Scientist: Which surface does the nanobody cover on our target, the Pcc1-like KEOPS subunit from an unclassified Methanoregula?

The target, possibly a single domain: MQIEGTISTTHERAGCVADALRPDNLSSMETRAEGDRVITTISGRQVRSVIATVDDYLMNLAIAEDACSVSPHTAGAGRTRPAGKQEPR

The starting nanobody: QVKLEESGGGLVQAGGSLRLSCAASGSIDSNYAMGWFRQAPGKEREFVADILLSVEFIYYADSVKGRFTIYRDNYKNTVYLQMNSLKPEDTAVYYCNALNHKLDLDYWGQGTQVTVSS

Predicted starting complex, target first:
Amino acid sequence: MQIEGTISTTHERAGCVADALRPDNLSSMETRAEGDRVITTISGRQVRSVIATVDDYLMNLAIAEDACSVSPHTAGAGRTRPAGKQEPR
Amino acid sequence: QVKLEESGGGLVQAGGSLRLSCAASGSIDSNYAMGWFRQAPGKEREFVADILLSVEFIYYADSVKGRFTIYRDNYKNTVYLQMNSLKPEDTAVYYCNALNHKLDLDYWGQGTQVTVSS
Repeated sequence: MQIEGTISTTHERAGCVADALRPDNLSSMETRAEGDRVITTISGRQVRSVIATVDDYLMNLAIAEDACSVSPHTAGAGRTRPAGKQEPR
Repeated sequence: QVKLEESGGGLVQAGGSLRLSCAASGSIDSNYAMGWFRQAPGKEREFVADILLSVEFIYYADSVKGRFTIYRDNYKNTVYLQMNSLKPEDTAVYYCNALNHKLDLDYWGQGTQVTVSS
């Protein structure tokens, strides 16, 4: 049984953030930028493994966003919008 | 203590749609994942869809991706499963699950029957 989900976050420098994340992505993750959004697909075989992967990804995302900030000190640091929803249209 | 009550199951023809609801009573916070599992007769219970509430991360089993959509009501502790393009293979008892992934403790509903006829 494969489990797959997609998390989408908004960033001022989405391309930079995506490029900073991709070298460290595990085979269970695929990251791309589209406009101002970073979109990452996460897969796994167990729910708890997927949850752990999301937690790790969110930590790395915060580091990548901080590294990509052009702010004089911390204007963009730590600011991550909630993950995108996959709700019926 | 969390209690879960499923509703919305029933009999539907193949290709049809149903929407399941899971209402939670009790304390649900951002440390929870809420979602759905299903069990067909003689088979093991299998994962269907889930929402990790902290960031509203949504994920699906491969067998239902593209056909099922999970979402929540922001004003109450209710999660929905919209099931489209139903197949006879989707016939099962559907169980709501709420997992506190910090405490590694989960709660189950009593289940709602979904039957898909040809």

Colleague: A largely hydrophobic patch spanning a helix and neighbouring strands, with charged edges. All structures and outcomes here are computed, not measured. Mutations are always in the binder, and numbering is sequential along each chain.

Scientist: The first trial pairs p.Phe57Ile with p.Asp104Tyr. In CDR2, Phe57 covers target Gly5, Thr6, Ile7, Ile42, Val50 and Val54; in CDR3, Asp104 forms a salt bridge with target Arg48. Does the variant retain less affinity than our incumbent, the starting design?

Colleague: Far less is predicted, with no reliable pose. Losing either the broad ring or the charge pair could be responsible.

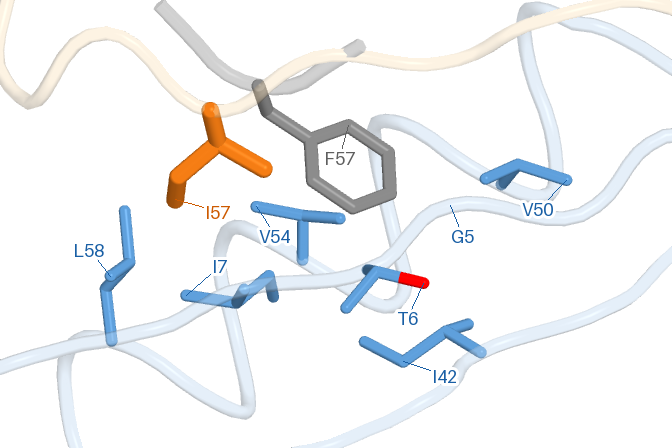
p.Phe57Ile near target Ile7, Ile42 and Val54, with old side chains gray, new ones orange and target residues blue. Here and below, any dashes link polar atoms that lie close in one sampled model; the text follows the consensus of the predictions, so the two can differ.

Scientist: How does p.Phe57Leu with p.Asp106Met compare? Asp106 only grazes target Arg48.

Colleague: Its predicted affinity falls far short, and its placement is uncertain. Leucine stays hydrophobic but may not fill the ring's space.

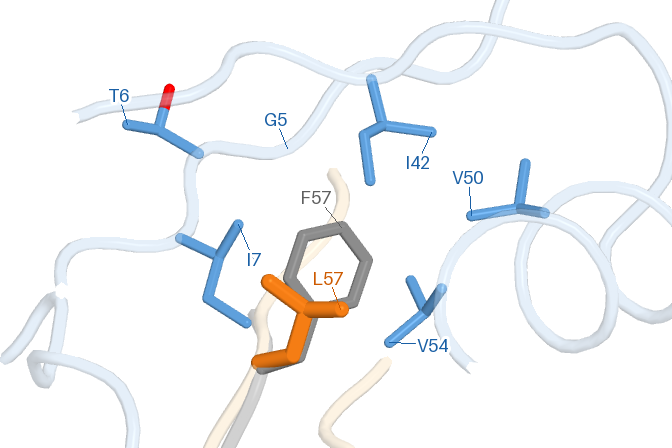
p.Phe57Leu near target Ile7, Val50 and Val54.

Scientist: What do p.Val55Met and p.Phe57Tyr do to the bound state? Val55 rests against target Leu58.

Colleague: The modelled complex is greatly destabilised, without a dependable arrangement. Burying a hydroxyl can be costly, though the longer methionine may also interfere.

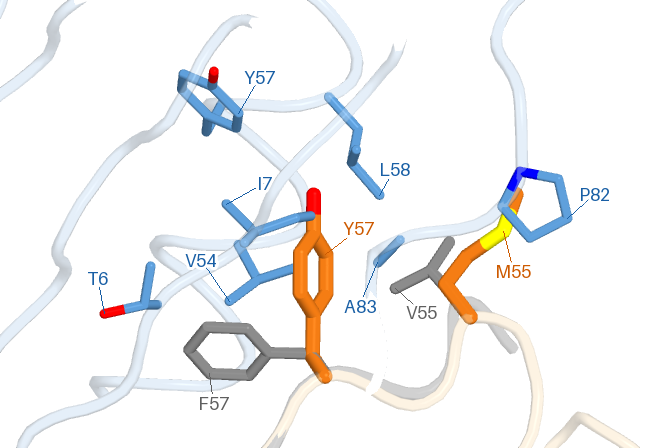
p.Phe57Tyr and p.Val55Met near target Ile7, Val54 and Leu58.

Scientist: Does p.Phe57Trp with p.Leu99Arg lower affinity? Leu99, in CDR3, lies against target Arg48.

Colleague: Sharply, in the prediction, and no clear pose emerges. Arginine beside arginine could repel, so this says little about tryptophan alone.

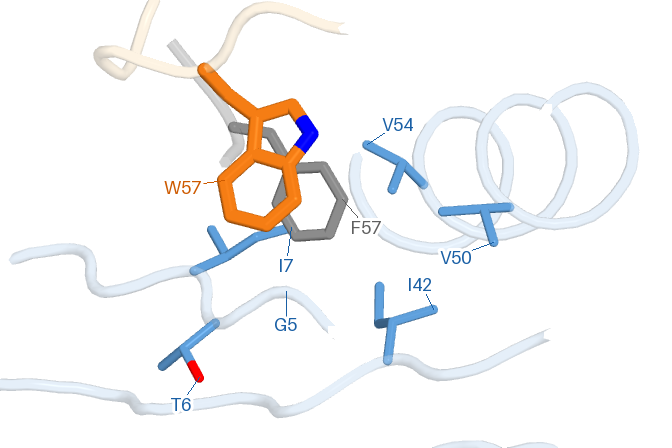
p.Phe57Trp near target Ile7, Ile42 and Val54.

Scientist: How does p.Glu56Arg with p.Ile58Tyr measure up? Glu56 brushes target Gly84, and Ile58 meets Gln86 in the same target loop.

Colleague: It is expected to bind far more weakly. With no trustworthy pose, contacts cannot separate charge reversal from added bulk.

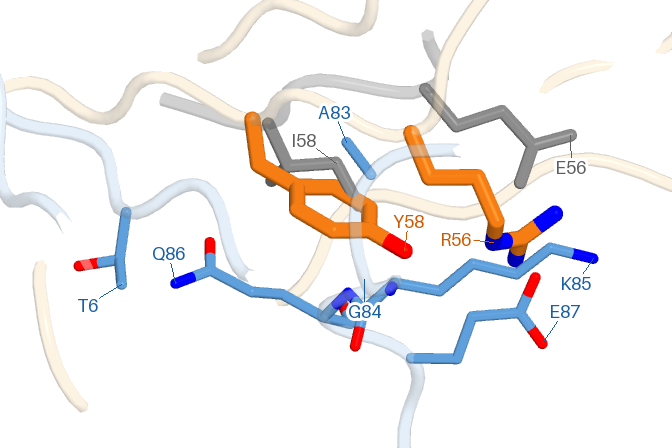
p.Ile58Tyr and p.Glu56Arg near target Gly84, Lys85 and Gln86.

Scientist: The next trial combines p.Leu52Tyr, p.Ile58Gln, p.Tyr59Ile and p.His101Val. Leu52 touches target Ile51 and Val54, Tyr59 target Ile3, Val47 and Val50, and His101 target Ile51. What is the impact?

Colleague: The computed complex is destabilised and its geometry unresolved. Removing the ring at 59 may leave a gap, but no mutation is isolated.

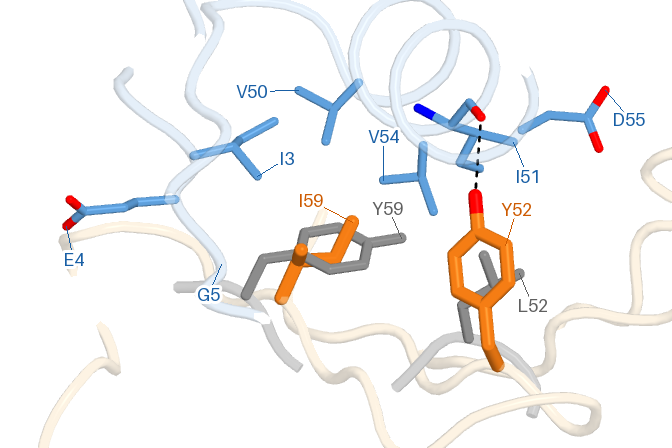
p.Tyr59Ile and p.Leu52Tyr near target Ile3, Val50 and Ile51.

Scientist: Is affinity lower with p.Ala33Met and p.Leu99Glu? Ala33, in CDR1, just reaches target Ile51.

Colleague: Much lower, by prediction, with no settled pose. Glutamate might seem suited to target Arg48, but position 99 may need hydrophobic packing, or methionine may crowd the helix.

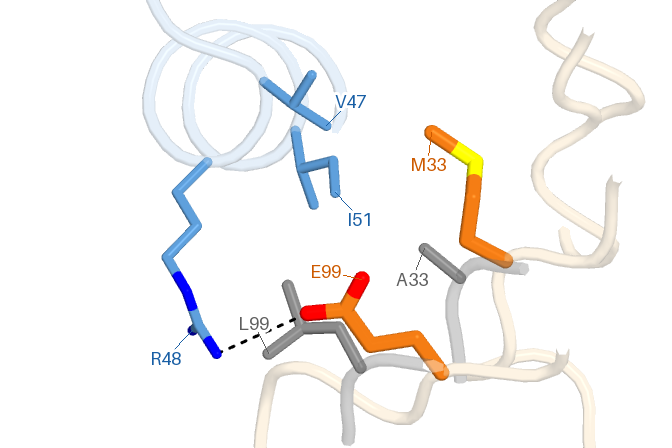
p.Leu99Glu and p.Ala33Met near target Val47, Arg48 and Ile51.

Scientist: Where do p.Leu52Val, p.Glu56Lys, p.Phe57Ala and p.Tyr59Glu leave us? They replace much of CDR2's contact with the helix and strands.

Colleague: Below the incumbent in predicted affinity, without a credible placement. Both rings vanish and a charge enters a greasy patch, plausibly undermining packing.

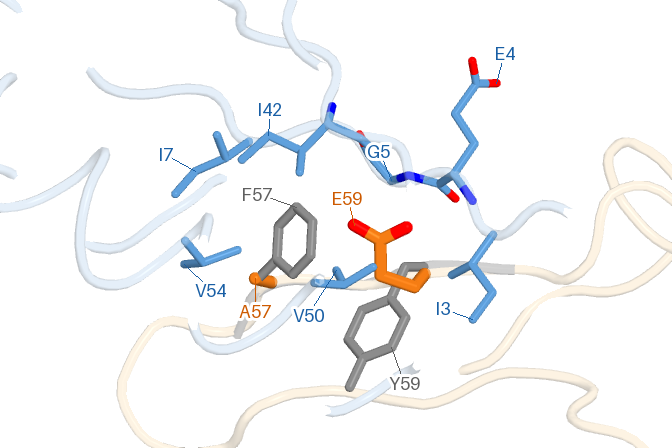
p.Phe57Ala and p.Tyr59Glu near target Ile3, Ile7 and Val50.

Scientist: How do p.Leu52Gln and p.Ile58Pro, at the contacts with the target's helix and loop, affect the complex?

Colleague: It is predicted to be less stable, with its pose in doubt. Glutamine is polar for that helix face, and proline may distort CDR2.

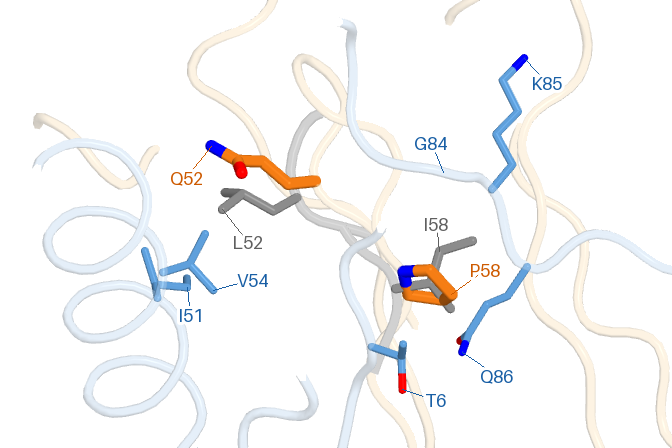
p.Leu52Gln and p.Ile58Pro near target Ile51, Val54 and Gln86.

Scientist: Does p.Ser54Asn with p.Tyr59Phe retain less affinity? Ser54 has no lasting contact, while Tyr59 sits among target Ile3, Val47 and Val50.

Colleague: No, it is predicted to hold more, and becomes the incumbent. Phe59 keeps those partners and adds target Ile51; Asn54 skims target Asp55. Shedding the hydroxyl probably suits these nonpolar surroundings, though asparagine may contribute.

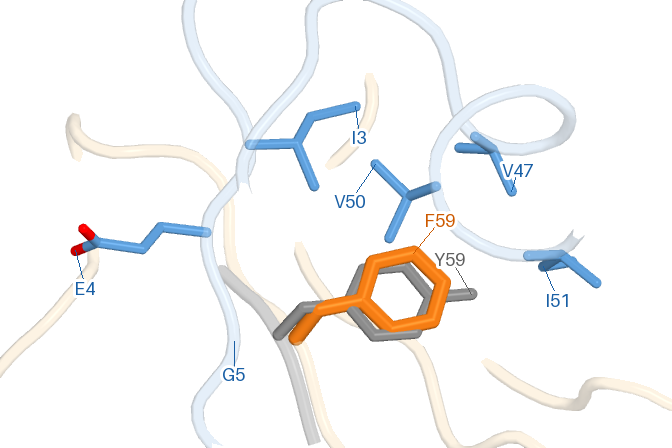
p.Tyr59Phe near target Ile3, Val47, Val50 and Ile51.

Scientist: How does p.Val55Ile with p.Phe59Trp compare, enlarging the side chains at target Leu58 and around target Val50?

Colleague: Its expected affinity is far lower, and no convincing pose appears. Either site may lack room.

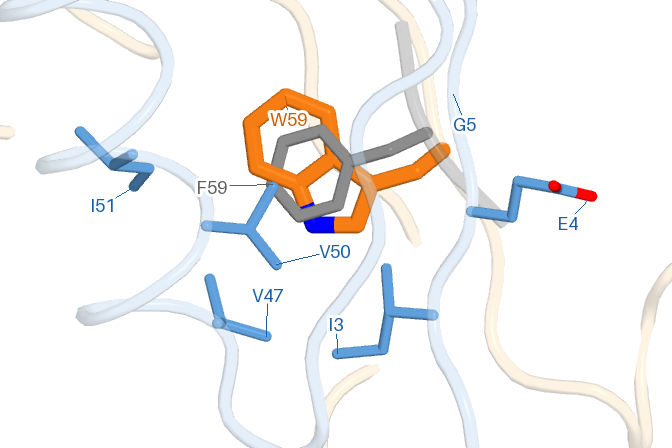
p.Phe59Trp near target Ile3, Val47 and Val50.

Scientist: What about the bound state with p.Leu52Ile and p.Phe59Tyr, whose current residues both touch target Ile51?

Colleague: It is strongly destabilised in the model, leaving the orientation uncertain. The hydroxyl's return may hurt, as may isoleucine's branching near the backbone.

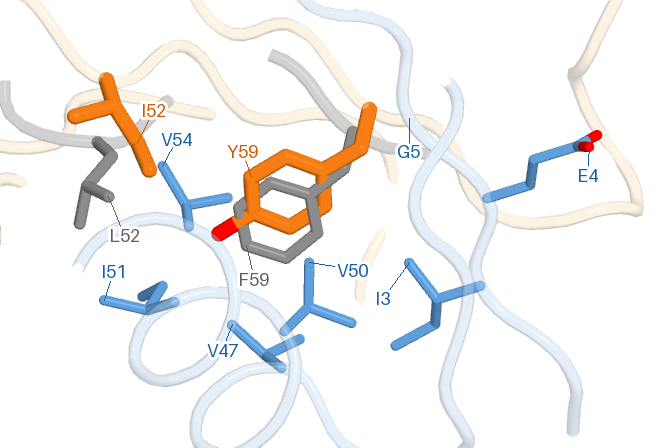
p.Phe59Tyr and p.Leu52Ile near target Val50, Ile51 and Val54.

Scientist: Now p.Leu52Phe, p.Phe57Trp, p.Leu99Ile and p.Leu105Glu. Leu52 touches target Ile51 and Val54, Phe57 target Gly5, Thr6, Ile7 and Val54, and Leu99 target Arg48; Leu105 has no regular partner. Does affinity drop?

Colleague: No, predicted affinity rises, making this the incumbent. Phe52 keeps leucine's partners, Trp57 spans target Ile7, Val54, Tyr57 and Leu58, Ile99 meets target Val47 and Ile51, and Glu105 grazes target Arg48. Phe59 trades target Val47 and Ile51 for Glu4, Gly5 and Ile42. The rings seem to share the patch better, though credit belongs to the set. Tryptophan's earlier setback evidently depended on its context.

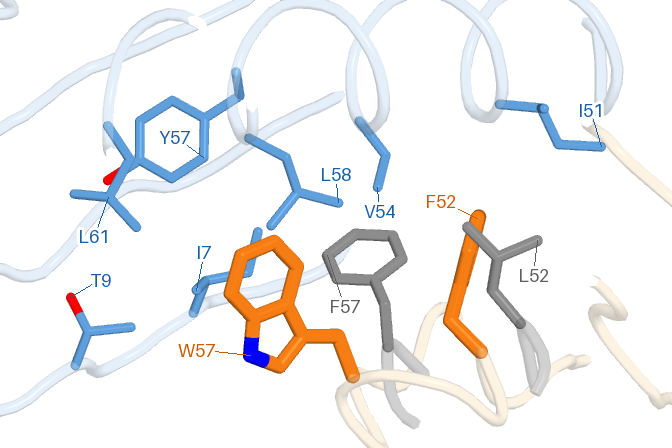
p.Phe57Trp and p.Leu52Phe near target Ile7, Ile51, Val54 and Leu58.

Scientist: How do p.Phe52Asp, p.Ile58His, p.Asn100Trp and p.Asp106Trp fare together? Phe52 covers the helix, and Ile58 now brushes target Glu4 and Gly5. Asn100 grazes target Arg48, with which Asp106 now forms a salt bridge.

Colleague: Predicted affinity falls far short, and the binder shifts. Asp52 and Trp100 find no stable partners, His58 only skims the strand, and Ile99 loses target Val47. Trp106 lies against target Val47 and Arg48, apparently too little to offset the lost ring and salt bridge.

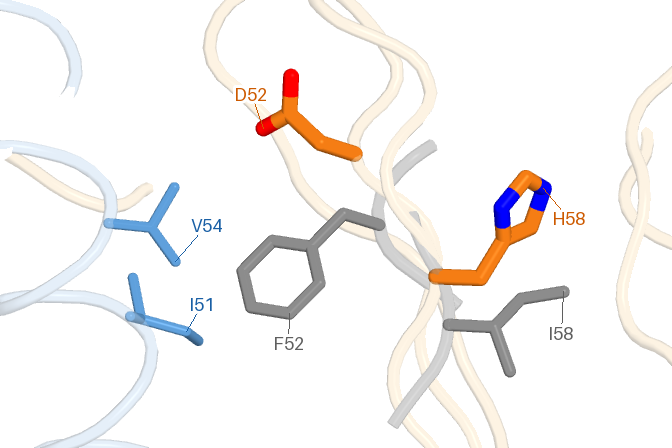
p.Ile58His and p.Phe52Asp, with target Ile51 and Val54.

Scientist: What is the impact of p.Asp50Pro with p.Ile99Val? Asp50 lightly touches target Val47, while Ile99 contacts target Val47 and Ile51.

Colleague: The modelled complex is severely destabilised, with no firm pose. Proline could disrupt the strand leading into CDR2, and valine has less reach.

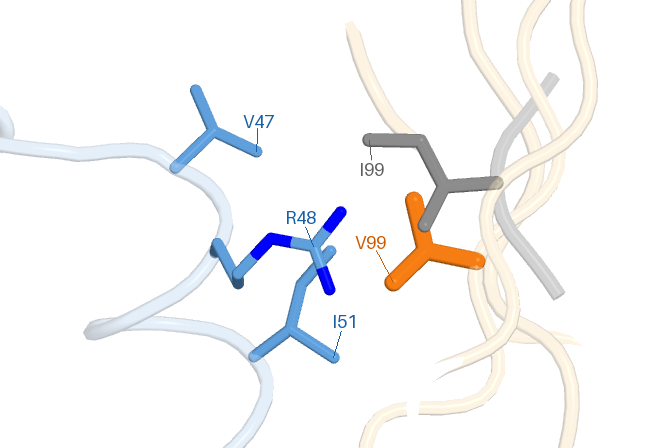
p.Ile99Val near target Val47, Arg48 and Ile51.

Scientist: Is less affinity retained with p.Ile58Lys and p.Asn100His? The old residues make only glancing contacts, with the target's strand and Arg48 respectively.

Colleague: No, more is predicted, and this becomes the incumbent. Lys58 lies along target Gln86 and hydrogen-bonds to it through backbone, while His100 makes a backbone hydrogen bond to target Arg48. Trp57 gains target Lys85, and binder Lys102 forms a salt bridge with target Asp55. With backbone involved, the benefit may come from loop positioning.

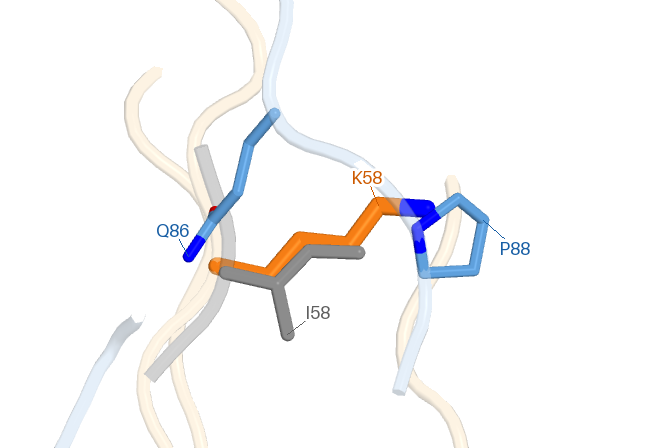
p.Ile58Lys near target Gln86 and Pro88.

Scientist: How does p.Phe52Asp with p.His101Leu compare? Phe52 covers target Ile51 and Val54; His101 touches target Ile51 and hydrogen-bonds to target Asp55.

Colleague: It is expected to bind much more weakly, with no reliable placement. Aspartate puts charge against hydrophobic residues, and leucine cannot supply that hydrogen bond; either could matter.

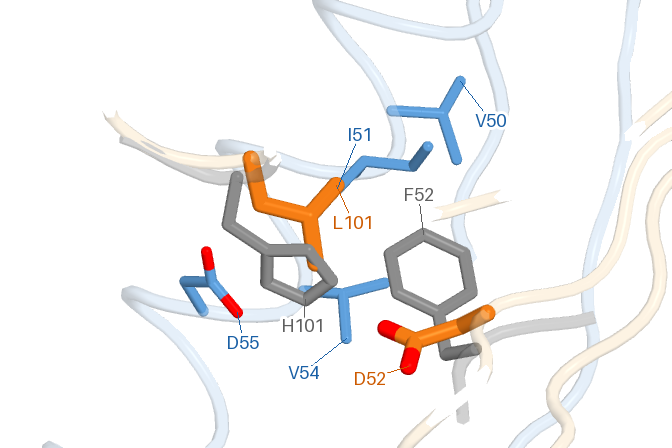
p.His101Leu and p.Phe52Asp near target Ile51, Val54 and Asp55.

Scientist: Which design is best overall?

Colleague: The incumbent, carrying p.Leu52Phe, p.Ser54Asn, p.Phe57Trp, p.Ile58Lys, p.Tyr59Phe, p.Leu99Ile, p.Asn100His and p.Leu105Glu. Its predicted binding is far better than the starting design's, with a confidently modelled interface.

Its sequence: QVKLEESGGGLVQAGGSLRLSCAASGSIDSNYAMGWFRQAPGKEREFVADIFLNVEWKFYADSVKGRFTIYRDNYKNTVYLQMNSLKPEDTAVYYCNAIHHKLDEDYWGQGTQVTVSS

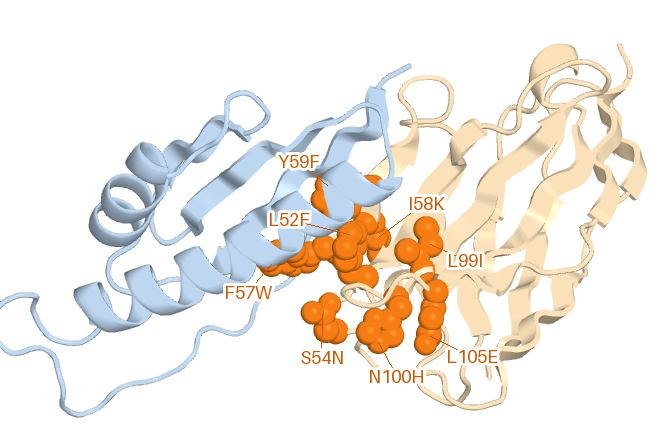
The final complex, with target pale blue, binder pale orange and side chains differing from the start as orange spheres.

Scientist: So what does this target want?

Colleague: The predictions favor a hydrophobic centre: binder Phe52 on target Ile51 and Val54, Trp57 reaching from target Ile7 to Leu58, Phe59 between strand and helix, and Ile99 on target Val47 and Ile51. Framework Phe37 and Phe47 also cover target Val47.

Around that centre, they favor polar partners: binder Asp106 for target Arg48, His101 and Lys102 for target Asp55, and Lys65 for target Glu4. Backbone hydrogen bonds join binder Tyr60 and Asp62 to the target's strand, Lys58 to its Gln86, and His100 and Leu103 to its Arg48.

Since mutations always came in groups, the cautions are inferences. The predictions argue against charge at binder positions 52, 59 or 99, nonaromatic residues at 57, replacing Phe59 with tyrosine or tryptophan, and proline at 50 or 58.